# Nanobody replacements against a DUF5333 protein

The target is a DUF5333 domain-containing protein from an unclassified Mesorhizobium.

Target sequence: MKITLVLFMLIPATANANELADVVPSGSNPRIVRTVDFVNKLMATTMLCENAIGREQYQAARQIGLSRFTEYAGKEKALEYIKGIEQRFSADPRMMTMQKTADRLKCTERINDIYFEYSDL

Starting nanobody, numbered sequentially along the chain: QVQLVESGGGLVQAGGSLRLSCAASGSTISTYAMGWYRQAPGKQRDFLAVIHTGGSTKYADSVKGRFTISRDNAKNTAYLQMNSLKVEDTAVYYCAANSDSNLLLLYWGQGTQVTVSS

Co-folded model of the target and the binder:
């Protein structure tokens, strides 16, 4: 299991998929679905990395997510989705443990990976 | 701010090799992650590889084992060694850079054409 895959596996995919339906209508084009994947990964990673790289990266990720989901589903639904991500992170003791041990170099690399992989958006 | 110029593209026979260079100016790349992309006509831009400031790398599955990204901070240049080239590798290849201090902003080169003939 690669570290990148482990990081993404710590965000419950089924819970995110259920909440995804609230902000991305069934049959949405692949670009919208890919944008949601980008925001989910970016928010989770920047929250995990907050102690190592500071709050500014998370604040930027949250703004990107709120803006994109507002465009798709309106501000109220977008905020509910964003808060759901934050609540699931806060409730998971594995995330709290990993946050305490987050390494600045690994965090920077993973955030770079996300921005490089989703540069088409 | 960094400016990027790719070079080393051209025509090559299938099965051949080619090394692309990405020369940077305006800033040292020592604090930048460097990446390579390609875009074939009518297709979306594909991520190929990234090399981080610490030297770790990541590759797209489609090129893993055939392409090698590297960097030379003293020459302010990143490289893409492409081996076992296929006709499907024909595309414009782009270098990109992302500063560790501003992870939201990618800088792009103008691209270099690679054409693989059968």
């Amino acid at each position: 299991m690669k570290i990148t895959l482990v990081l993404f596996m710590l965000i419950p995919a089924t819970a995110n998929a259920n909440e995804l339906a609230d902000v991305v209508p069934s049959g949405s084009n692949p670009r919208i679905v890919r944008t949601v994947d980008f925001v989910n990964k970016l928010m989770a990673t920047t929250m995990l990395c907050e102690n190592a790289i500071g709050r500014e990266q998370y604040q930027a990720a949250r703004q990107i997510g709120l803006s994109r989901f507002t465009e798709y589903a309106g501000k109220e639904k977008a905020l509910e989705y964003i808060k759901g991500i934050e609540q699931r992170f806060s409730a998971d003791p594995r995330m709290m443990t990993m946050q305490k041990t987050a390494d600045r170099l690994k965090c920077t690399e993973r955030i770079n990976d996300i921005y490089f992989e989703y540069s088409d958006l | 701010q960094v400016q990027l110029v790719e070079s080393g593209g051209g025509l090559v026979q299938a099965g051949g090799s080619l090394r692309l260079s990405c020369a940077a100016s305006g800033s040292t790349i020592s604090t930048y992650a460097m990446g390579w992309y390609r875009q074939a006509p009518g297709k979306q831009r594909d991520f190929l590889a990234v090399i981080h400031t610490g030297g770790s790398t990541k590759y797209a599955d489609s090129v893993k084992g055939r392409f090698t990204i590297s960097r030379d901070n003293a020459k302010n240049t990143a490289y893409l060694q492409m081996n076992s080239l296929k006709v499907e590798d024909t595309a414009v290849y782009y270098c990109a850079a992302n500063s560790d201090s501003n992870l939201l902003l990618l800088y792009w080169g103008q691209g270099t054409q690679v054409t693989v003939s059968s």

All structures and effects on binding come from computational prediction, not measurement.

## What does Gly35His do?

Predicted affinity is much lower. The binder's Gly35, in CDR1, only grazes target Phe116, and with histidine the model cannot place the nanobody reliably. A ring may not fit where there was no side chain.

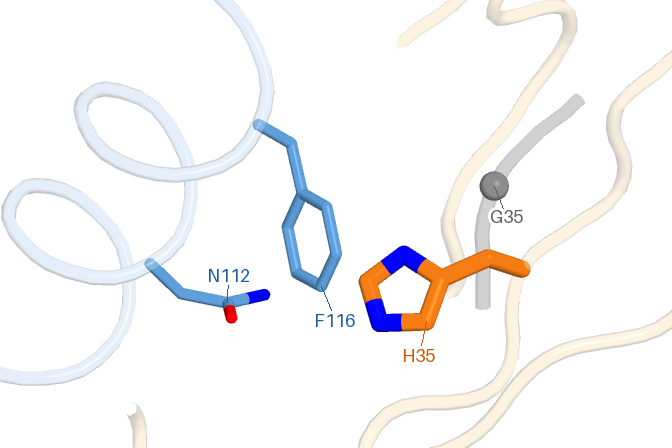
Gly35His near Asn112 and Phe116, with old side chains gray, new ones orange and target residues blue. These views use one predicted model apiece and draw its polar contacts as dashes; the text follows the consensus of the predictions, so the two can differ.

## How does Ala96Met+Asp100Val+Ser101Asn fare?

These CDR3 replacements are predicted to improve binding greatly, giving a new parent sequence. Met96 lies against target Phe116, which alanine hardly reached. Val100 keeps the contact with target Thr108 and adds a backbone hydrogen bond to Arg104, which Asn101 brushes. Binder Asn98 also gains a hydrogen bond to target Asn112. This step cannot apportion the credit.

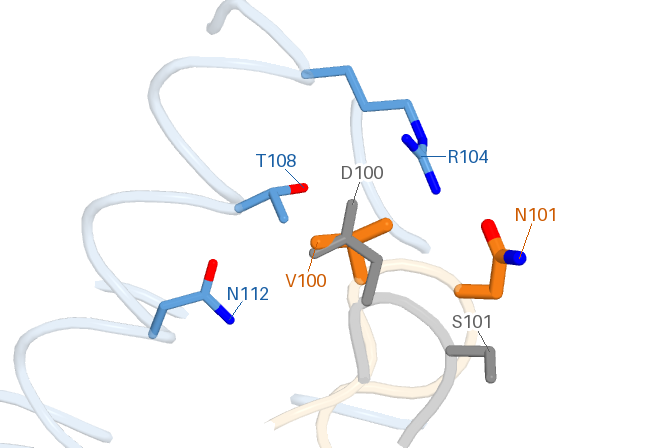
Asp100Val and Ser101Asn with target Arg104, Thr108 and Asn112.

## What follows from Asn98Val?

The nanobody is far less likely to bind, by the model, and has no dependable placement. Asn98 in CDR3 hydrogen-bonds to target Asn112 and rests against Phe116. Valine's side chain cannot hydrogen-bond, which may explain the loss.

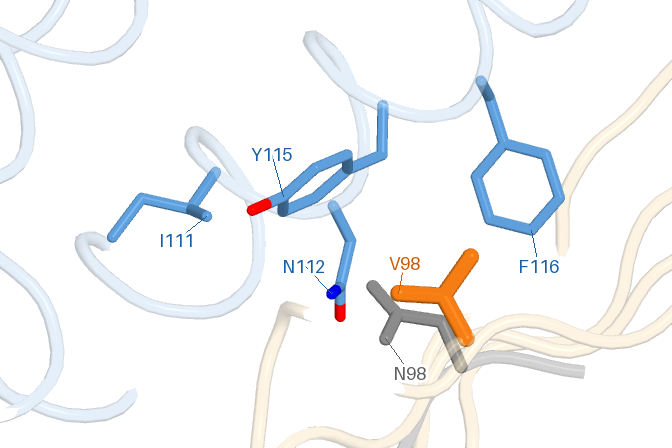
Asn98Val with target Asn112, Tyr115 and Phe116.

## What about Val50Asn+Lys58Arg+Met96Phe?

The combination is computed to be strongly unfavorable, leaving the complex uncertain. Val50 in CDR2 and Met96 both touch target Phe116, while Lys58 forms a salt bridge with target Glu117. Arginine preserves that charge, so added polarity or bulk around Phe116 is a plausible, though untested, cause.

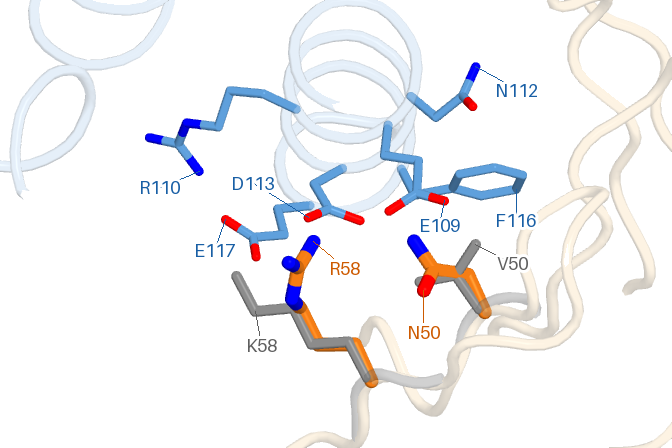
Lys58Arg and Val50Asn with target Arg110, Phe116 and Glu117.

## How does Ala33Leu+His52Asp+Leu103Lys affect binding?

Binding is predicted to be much weaker, with no trustworthy arrangement. In the parent sequence, Ala33 meets target Asn112 and Phe116, His52 touches Glu109 and hydrogen-bonds to Asp113, and Leu103 contacts Gln57 and Ile111. Aspartate could repel the acidic pair, and lysine brings charge beside Ile111, but neither effect is isolated.

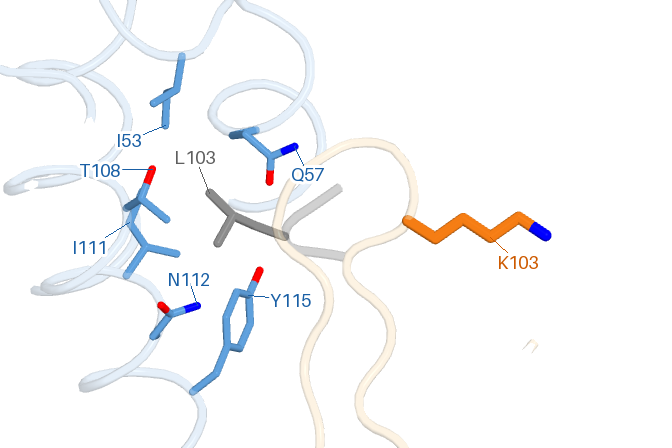
Leu103Lys with target Gln57, Ile111 and Tyr115.

## What comes of Gly35Leu+Asn98Asp+Leu106Gln?

Predicted affinity falls sharply, and the model finds no convincing complex. The replacements add bulk near target Phe116, put a charge on the binder's hydrogen-bond partner for Asn112, and make its contact with Tyr115 polar. Any could be responsible.

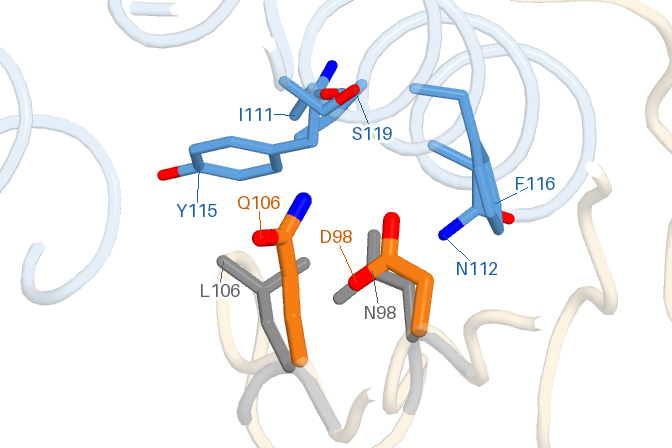
Asn98Asp and Leu106Gln with target Asn112, Tyr115 and Phe116.

## What is the effect of Ala33Tyr?

It is predicted to impair binding severely. The small CDR1 alanine sits against target Asn112 and Phe116, whereas the tyrosine variant has no reliable position on the target. There is probably too little room for the ring.

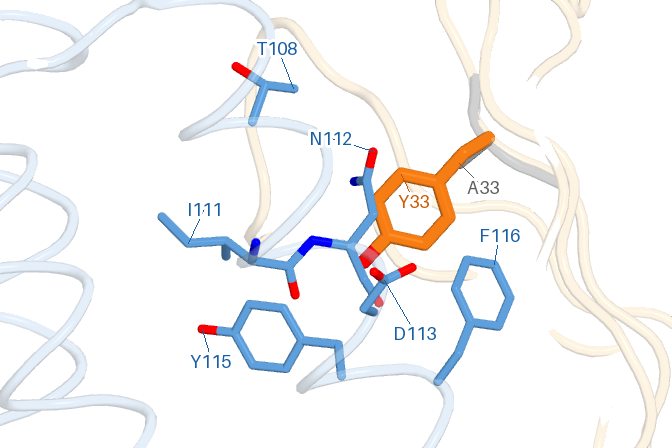
Ala33Tyr with target Asn112, Asp113 and Phe116.

## Where does Met96Ala+Val100Asp+Leu106Ala lead?

Predicted affinity is lower. Ala96 scarcely reaches target Phe116, and Ala106 gives up leucine's contact with Tyr115. Asp100 trades the backbone hydrogen bond to target Arg104 for a hydrogen bond to Asn112. Lost packing against the aromatic rings may outweigh anything aspartate offers.

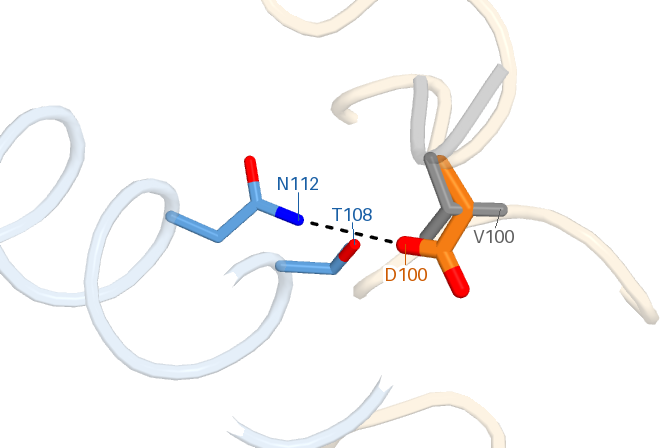
Val100Asp with target Thr108 and Asn112.

## What does Leu103Ile change?

The nanobody is predicted to bind far more weakly. Ile103 in CDR3 keeps target Gln57 and Ile111, adds Leu42 and Tyr115, and makes a backbone hydrogen bond to Gln57. Elsewhere, binder Lys58 and Phe47 lose target Glu117, and His52 loses Asn112. The different branching may shift the whole nanobody, so local gains come at a cost across the interface.

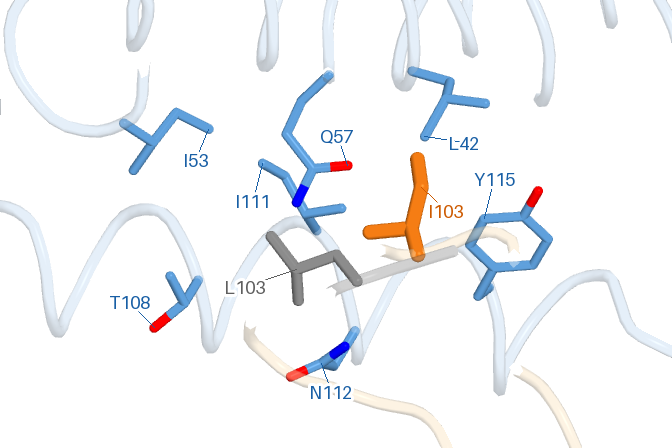
Leu103Ile with target Leu42, Gln57, Ile111 and Tyr115.

## How does Gly35Phe+Met96Tyr+Asn101Asp turn out?

By the model, binding is much less likely, and the placement is unresolved. Both new rings replace residues next to target Phe116, where they may be crowded. Asn101 only skims target Arg104, and any attraction from aspartate does not rescue the combination.

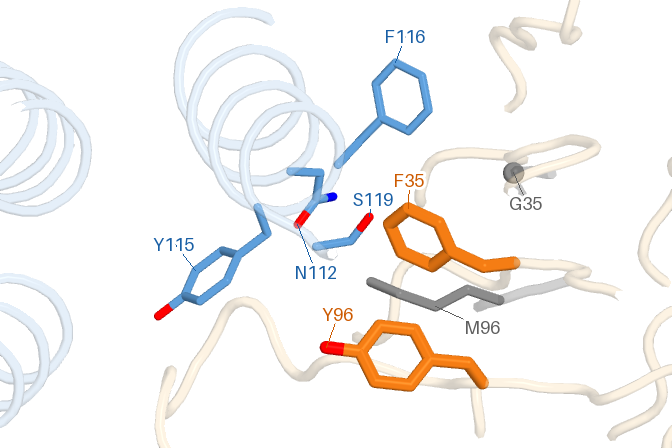
Met96Tyr and Gly35Phe with target Tyr115, Phe116 and Ser119.

## What happens with Gly35Tyr+Met96Asn+Leu106Phe?

This step is computed to be very unfavorable and yields no credible complex. Beside target Phe116, it enlarges Gly35 and swaps flexible, nonpolar methionine for a shorter amide. It also alters the contact with Tyr115. Crowding at position 35 would fit earlier steps, but is not singled out.

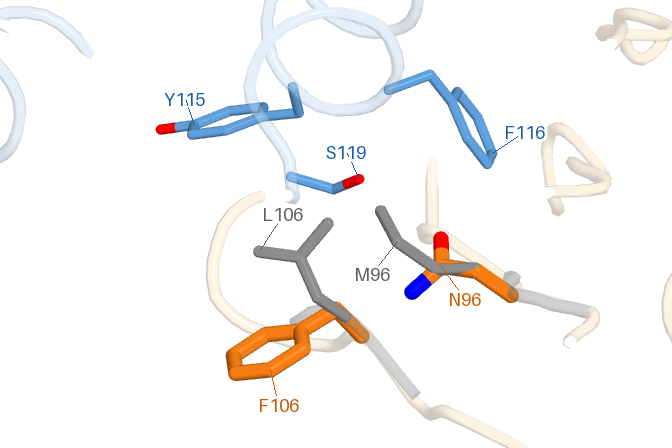
Leu106Phe and Met96Asn with target Tyr115, Phe116 and Ser119.

## And His52Tyr+Val100Leu+Leu103Ile?

Predicted affinity drops steeply, with no settled binding geometry. His52's hydrogen bond to target Asp113 and Val100's fit against Thr108 may both be disturbed. Leu103Ile was already unfavorable alone, so this says little about the other replacements.

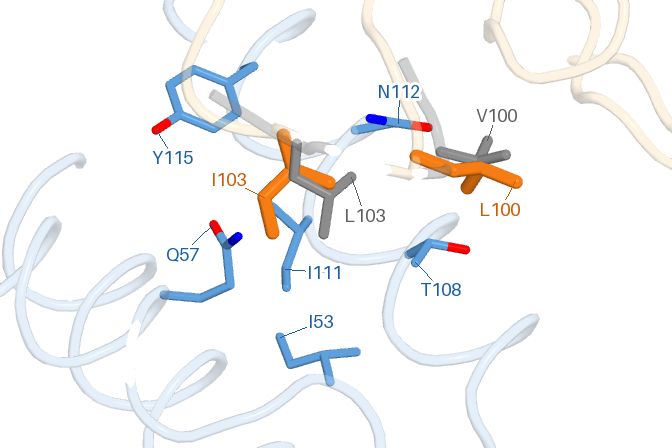
Leu103Ile and Val100Leu with target Gln57, Thr108 and Ile111.

## What does Val100Asp do alone?

The variant is predicted to bind more tightly and becomes the parent sequence. The restored aspartate still touches target Thr108 and hydrogen-bonds to Asn112, while the backbone bond to Arg104 and binder Trp108's contact with Ser119 disappear. A polar side chain seems to suit this polar patch, suggesting that the earlier gain came despite valine.

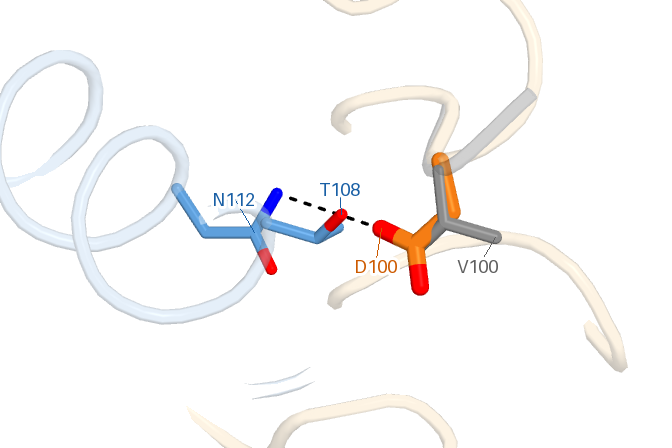
Val100Asp with target Thr108 and Asn112.

## What does Met96Ala do alone?

Predicted affinity is far lower. Met96 now spans target Tyr115, Phe116 and Ser119, while alanine only grazes Phe116. Binder His52 and Asn98 also lose their links to target Asn112, and new contacts from Tyr37, Leu103 and Leu104 do not compensate. Methionine appears to fill a gap and steady its neighbors.

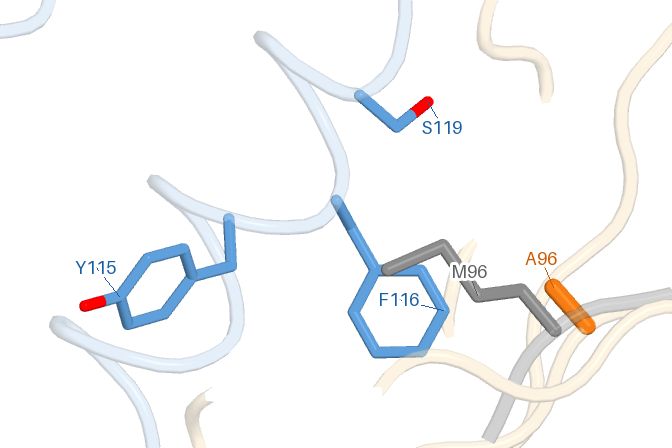
Met96Ala with target Tyr115, Phe116 and Ser119.

## How does Ala33Leu fare by itself?

It is predicted to impair binding greatly, and the model cannot settle on a complex. Like tyrosine, leucine probably overfills the space that alanine occupies against target Asn112 and Phe116.

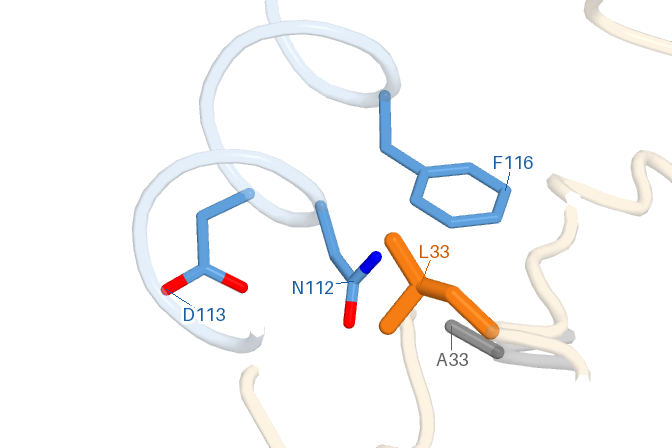
Ala33Leu with target Asn112, Asp113 and Phe116.

## What results from Lys58Glu+Asn98Phe+Leu103Met?

The model makes this variant much less likely to bind and gives it no firm placement. Glutamate would remove the like-charge pairing with target Arg110, but replace the Glu117 salt bridge with repulsion. Phe98 cannot keep the side-chain hydrogen bond to Asn112, and Met103 reshapes the contact with Gln57 and Ile111. Their separate effects are unknown.

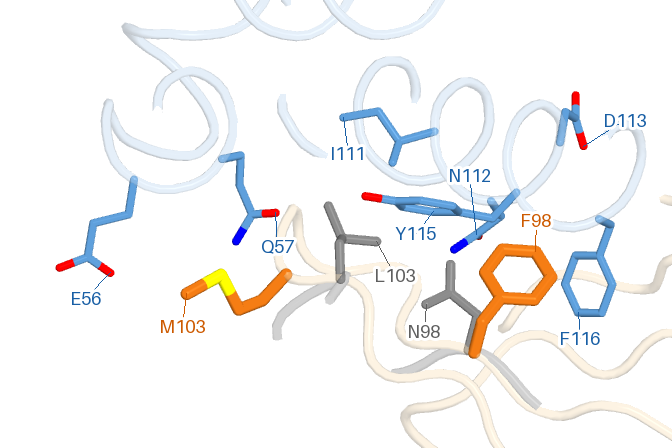
Leu103Met and Asn98Phe with target Gln57, Ile111, Asn112 and Phe116.

## What about Gly35Gln+Val50Pro+Leu104Phe?

Much weaker binding is predicted, with the arrangement left in doubt. Gln35 could crowd target Phe116, proline could distort the strand that holds Val50 against it, and Phe104 enlarges the contact with target Ala60. No single cause can be identified.

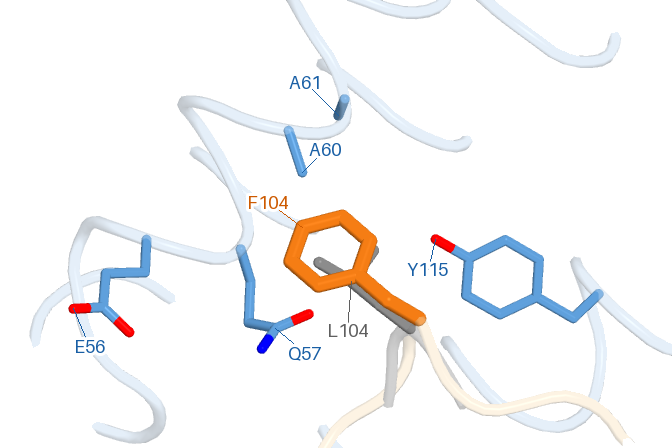
Leu104Phe with target Gln57, Ala60 and Tyr115.

## Which design comes out best?

The best design carries Ala96Met+Ser101Asn, with Asp100 restored. Its predicted affinity is much higher than the starting nanobody's, and its modelled interface is moderately confident.

Final sequence: QVQLVESGGGLVQAGGSLRLSCAASGSTISTYAMGWYRQAPGKQRDFLAVIHTGGSTKYADSVKGRFTISRDNAKNTAYLQMNSLKVEDTAVYYCMANSDNNLLLLYWGQGTQVTVSS

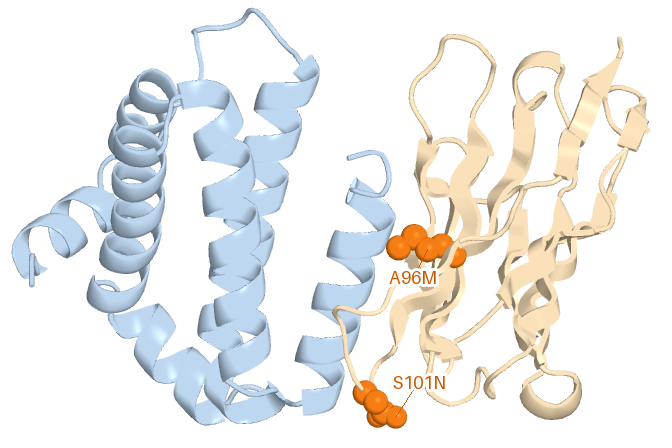
The final complex, with the target pale blue, the binder pale orange and side chains that differ from the start as orange spheres.

## What does this target want from a binder?

The predictions favor close, nonpolar packing around the target's helical Phe116, supplied by binder Ala33, Phe47, Val50 and especially the long, flexible Met96. Positions 33 and 35 do best kept small. Leucines at 103, 104 and 106 cover target Ile111, Ala60 and Tyr115, respectively, and at 103 even isoleucine is unfavorable.

Around this core, the model favors hydrogen-bonding side chains: binder Asn98 and Asp100 for target Asn112, His52 for Asp113 and Ser56 for Glu109. Positively charged Lys58 pairs with Glu117, although these last positions, like Asn101, are never changed alone.

The predictions argue against extra bulk at 33 or 35, shortening Met96 to alanine, and valine in place of the polar residues at 98 or 100.